Designing a Minibinder for Gluconokinase

The target is gluconokinase from the FCB group: MIIIVMGVSGCGKTTISSQLSQKTGIPYYDADDFHPKSNIDKMARGSALNDDDRLPWLKLLADTILEWSSKKGGVLACSALKEKYRAILSSKYKDIIWVYLSGSKDLIKQRIEARSGHYMNSDLLNSQFHDLEVPNYGIHIDISETPEKIINTIVSKLK

The starting binder is: QRERILRRLEERMEEFLEAVEEAHRRSIPTEQQIRNYEEYFDRLLLKILEILDPEEAQRYLRTRRFRRYYRRFMRYMREARRRLRQQ

A model of the two together, with the target as the first chain:
């Protein structure tokens, strides 16, 4: 079983993916751990990744997802904001369960401010929402619900 | 496993701060590079705060460890902008 938990930064991907992994026994993975060294080096020099940089990363994840599907499965935390990224991720294994963590920009901004105070330095949320292409498929989750309720909702839909 | 995830994210933060320091030694970053660094710092910080519940997140921001990350980062960004304006 392969579950991809997607959404903008600050929507709760890490929390939900980690707790879902604990509840189901399916291993947790962070998509950012799979970047090739060239991508890591580029970001370390202050350069943004473009789609040519993302392609080998997304292809590696697609191959890895197929491998996980034949073993213990995977709960993958991945922003996956654009449809073309999601198409690559599902190019090798088709039975991905998509979980979209949905919330308004105002709600997510409030949650970020409550958690981070004045330590944020950028307009990250605006760029994330600009890139977001909301899927018309998958399990859509309202992030205003508690993590416990969110996990129970997801688990109920896995069968 | 939450503890393991947090440790890994903190390792990424340390590696990022070291890379920023090295980059600043080699050249003056552009304004766009400075904005990219700020976005990356914010992304890492949000991941760290996300794995913590709200009370834990507030306590984390008061730790000596986090205060060191923030002070190092802000020092590099302020110095980068100062050098860029003098160019």

Every structure and binding effect here comes from a prediction model, so each is at best an informed estimate and none has been measured.

The starting binder is the template until a variant improves on it. Its A19 packs on target A44, and its D53 grazes target R115. What do A19N and D53L do together? The pair is predicted to be harmless, and the template stays. Both new residues keep the same contacts, suggesting some tolerance at these positions.

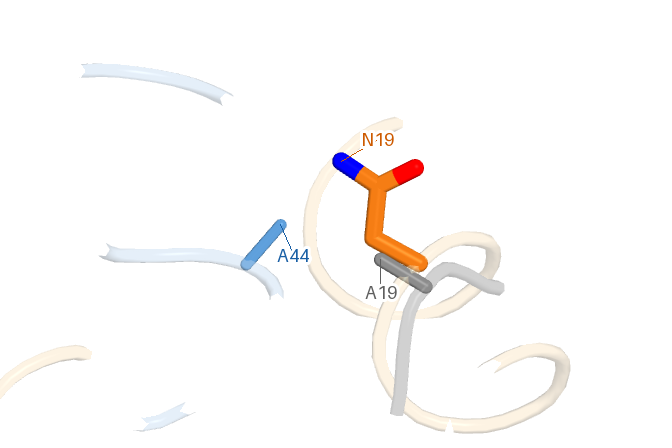
A19N beside target A44, with the old side chain in gray, the new one in orange and the target's residues in blue. Only one of the repeated predictions is pictured each time, with dashes for its possible hydrogen bonds; a bond that most other predictions lack is treated as absent in the text.

Binder N36 hydrogen-bonds to the backbone of target G46, and binder E38 rests on target N121. How does a variant with N36L and E38R fare? It underperforms in silico. L36 packs on target G46 and S47 but forms no hydrogen bond, R38 bonds to the target's Y119 backbone, and binder D42 loses its bonds to N121. The lost polar contacts may explain the decline, though either substitution could be responsible.

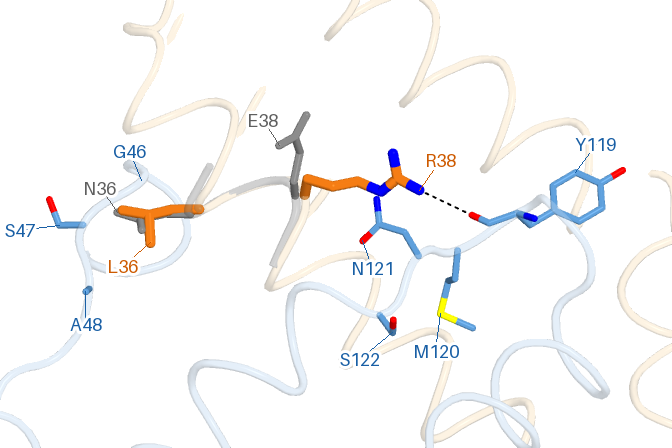
N36L and E38R near target G46, S47, Y119 and N121.

Binder L46 nestles against target S9, I112 and M120, while binder A57 brushes target R115. What follows from L46K with A57K? The change is predicted to be severely harmful. The binder cannot be placed with confidence, so there are no reliable new contacts to read. A charge forced against the greasy I112 and M120 is a plausible cause, but K57 could contribute.

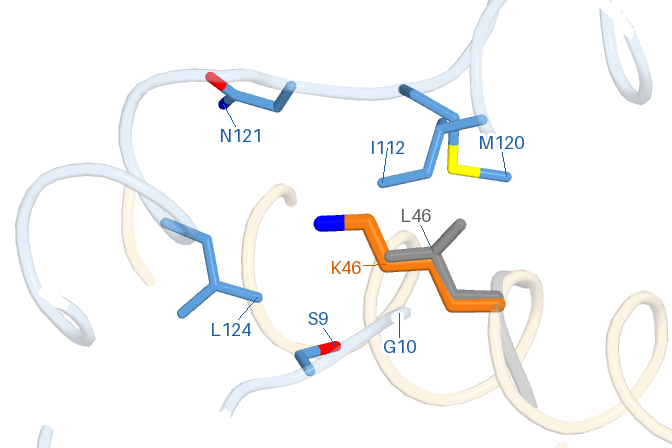
L46K with target S9, I112 and M120.

Binder R12 forms salt bridges with target D30 and D33. Binder E50 hydrogen-bonds to the backbone of target G10, G12, K13 and T14, a glycine-rich loop of the kind that cradles phosphate. What happens with R12I and E50N? The variant underperforms in silico. I12 hardly reaches D33, and N50 keeps only a bond from its own backbone to target T15. The loop's backbone NH groups probably suit a carboxylate better than a neutral amide, although the salt bridges vanish too.

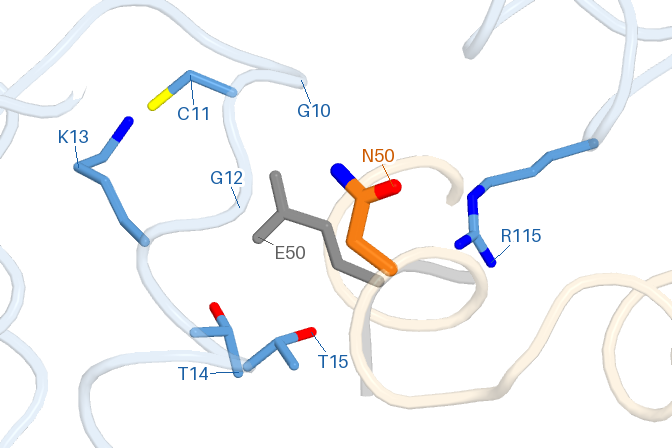
E50N at the target segment from G10 to T15.

Binder Q1 lies loosely by target S18, S21, Q22 and Y28, and binder F73 skims target N121. Do Q1A and F73Y make a difference? They are predicted to be harmless and are not kept. Neither new residue holds a steady contact, but there was apparently little to lose.

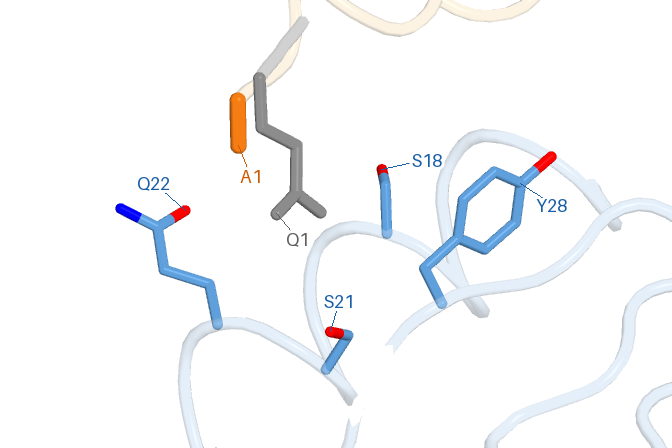
Q1A near target S18, S21, Q22 and Y28.

The template still has E50 in the glycine-rich loop, and its P54 packs on target R115. What is the effect of E50D with P54E? This variant outperforms the template in silico and takes its place. D50 bonds to the target backbone from G12 through T15 and forms a salt bridge with target R111, while E54 packs on target A114. The shorter acid may sit better in the loop, but the gain belongs to the pair.

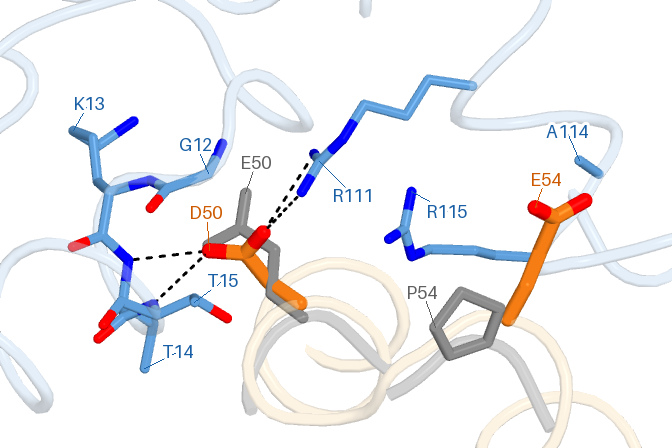
E50D and P54E with target G12 to T15, R111, A114 and R115.

In the new template, I5 packs on target S18 and Y28, and R43 on target L124. How do I5H and R43Y compare? The prediction is that they are harmless, and the template stands. H5 keeps Y28 and hydrogen-bonds to target D30, while Y43 keeps L124 and bonds to target D32. Binder Q1 loses the contacts it had picked up, so gains and losses may cancel.

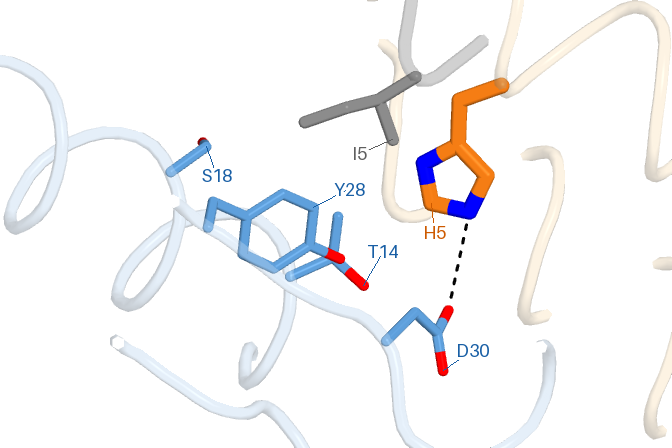
I5H near target S18, Y28 and D30.

Binder D42 packs on target M120 and hydrogen-bonds to both backbone and side chains of target N121 and S122. Binder L46 lies against target S9, I112 and M120. What do D42N and L46R bring? The variant underperforms badly in silico. N42 retains only its packing on M120, while R46 keeps leucine's neighbors and adds a bond to S9. Removing the acid and putting a charge in a nonpolar spot are both likely costs.

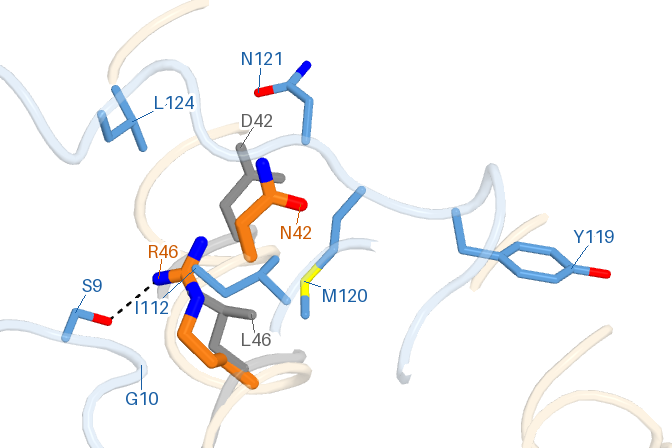
L46R and D42N with target S9, I112, M120 and N121.

Binder R43 touches target L124, and binder L61 covers target S116 and Y119. What comes of R43K with L61Y? In silico the variant ties with the template, which is retained. K43 still packs on L124 and Y61 on Y119. Binder D50 loses its salt bridge to target R111, which hints that this bridge is dispensable.

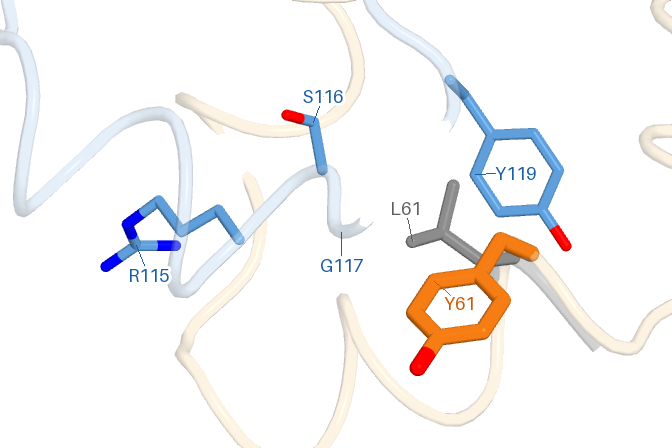
L61Y beside target S116 and Y119.

Binder Q58 hydrogen-bonds to the backbone of target A114 and R115, close to where binder L61 meets target S116 and Y119. How does the design respond to Q58M and L61V? Both together are predicted to be harmless, leaving the template unchanged. M58 makes only glancing contact, and V61 still reaches Y119. The glutamine's bonds seem to add little, and position 61 appears to accept side chains of quite different sizes.

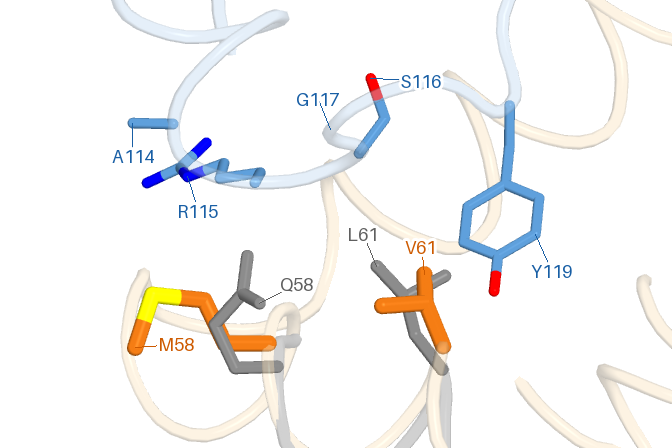
L61V and Q58M with target A114, R115, S116 and Y119.

With binder L46 on target S9, I112 and M120, and binder Q58 bonded to the backbone of target A114 and R115, what do L46Q and Q58R do? They are predicted to be harmful. Q46 still packs on I112 and M120 and gains bonds to target S9 and G10, while R58 has no stable partner. Since the bonds at 58 were lost earlier without penalty, suspicion falls on position 46, where even an uncharged polar group may fit less well than leucine.

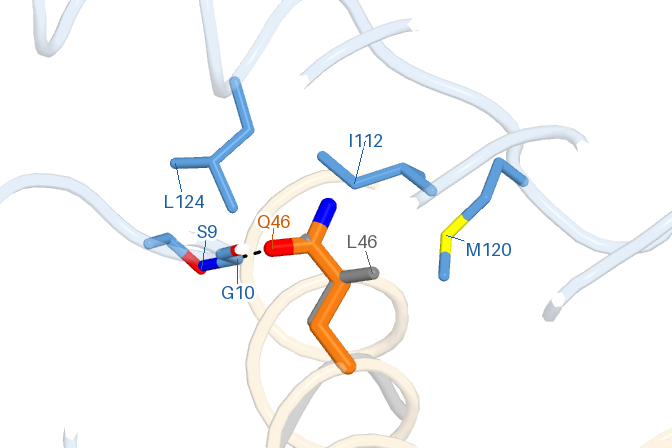
L46Q with target S9, G10, I112 and M120.

Binder I5 sits on target S18 and Y28, and binder E38 on target N121. Where do I5L and E38K leave the design? It underperforms in silico. L5 keeps only Y28, and K38 bonds to the target's Y119 backbone, as R38 did. Both variants with a positive residue at 38 fall behind, so the charge reversal is a reasonable suspect, though it is never tested alone.

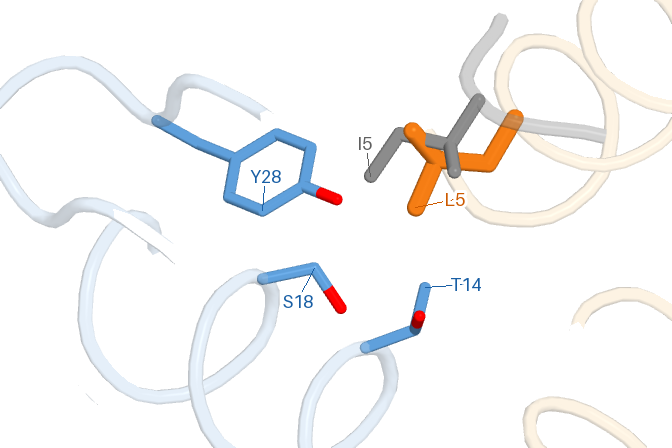
I5L near target T14, S18 and Y28.

Binder R12 pairs with target D30 and D33, while binder E39 packs on target L124 and hydrogen-bonds to target S127. What is the result of R12S with E39A? The substitutions are predicted to be harmless but are not adopted. S12 has no lasting contact, and A39 only grazes the target. The lost interactions may be worth little because water competes for them. This also points to E50N as the likelier cause of the earlier decline with R12I.

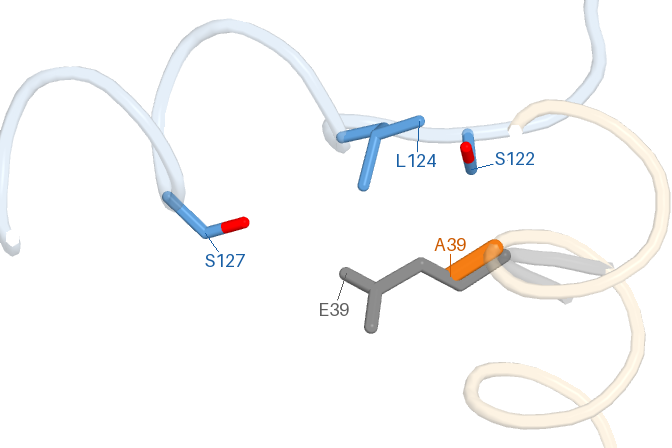
E39A near target S122, L124 and S127.

Binder D42 bonds to target N121 and S122, and binder F66 packs on target Y119. How do D42L and F66L perform? The model predicts a harmful effect. L42 packs on target M120 and L124 but cannot supply the acid's hydrogen bonds, and L66 falls away from Y119. Either loss could matter, although the result agrees with D42N in suggesting that position 42 needs an acid.

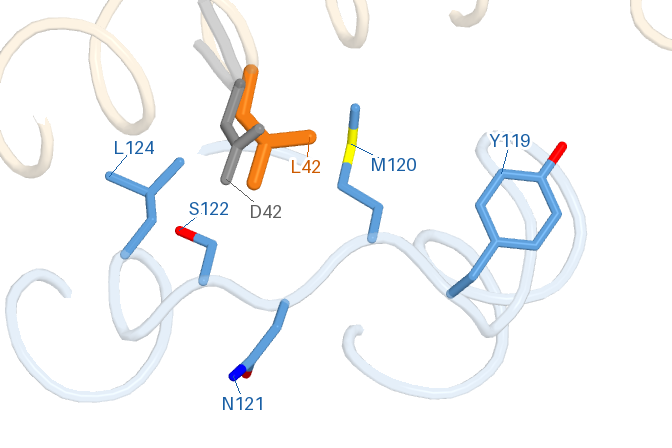
D42L with target M120, N121, S122 and L124.

Binder Y37 packs along target A44, R45 and G46 and bonds to their backbone, while D42 holds target N121 and S122. What do Y37Q and D42E do? They are predicted to be helpful, and the variant becomes the template. Q37 keeps the backbone bonds to A44 and R45, and E42 keeps those to N121 and S122. Binder F16 and V20 now pack on target A44, and binder A23 on target R45. The slimmer residue at 37 may let the first helix settle closer, but the two substitutions cannot be separated.

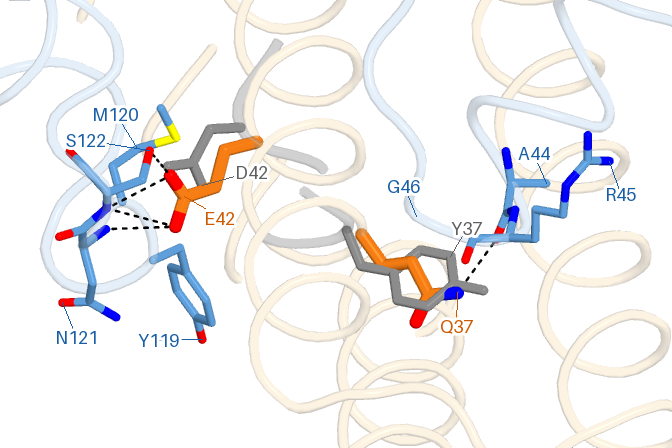
D42E and Y37Q with target A44 to G46 and M120 to S122.

The best design overall carries Y37Q, D42E, E50D and P54E. It far outperforms the starting binder in silico, with a confidently modelled interface: QRERILRRLEERMEEFLEAVEEAHRRSIPTEQQIRNQEEYFERLLLKILDILDEEEAQRYLRTRRFRRYYRRFMRYMREARRRLRQQ

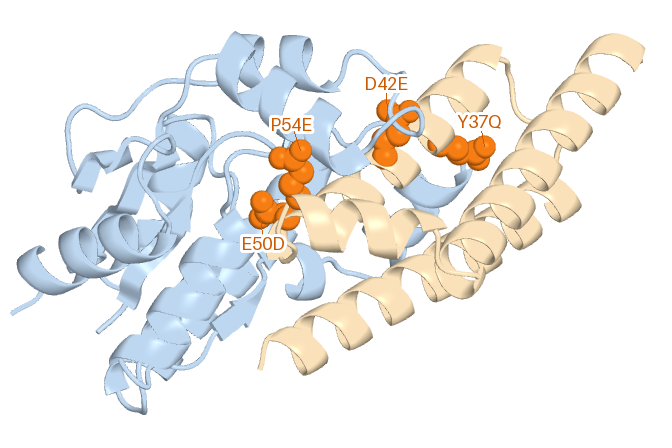
The final complex, with the target in pale blue, the binder in pale orange and the side chains that differ from the start as orange spheres.

The predictions favor a binder anchored by its second helix, although every inference rests on paired substitutions. They favor an acid at binder position 50 for the target's glycine-rich loop, leucine at 46 against target I112 and M120, and another acid at 42 for the backbone of target N121 and S122. The best design uses aspartate at 50 and glutamate at 42, with glutamine at 37 bonding to the backbone of target A44 and R45. Binder N36 and F66 are prudent to keep, while positions 5, 12, 19, 39, 43, 58 and 61 each tolerate some change. The predictions argue against neutral residues at 42 or 50, polar or charged ones at 46, and probably positive charge at 38.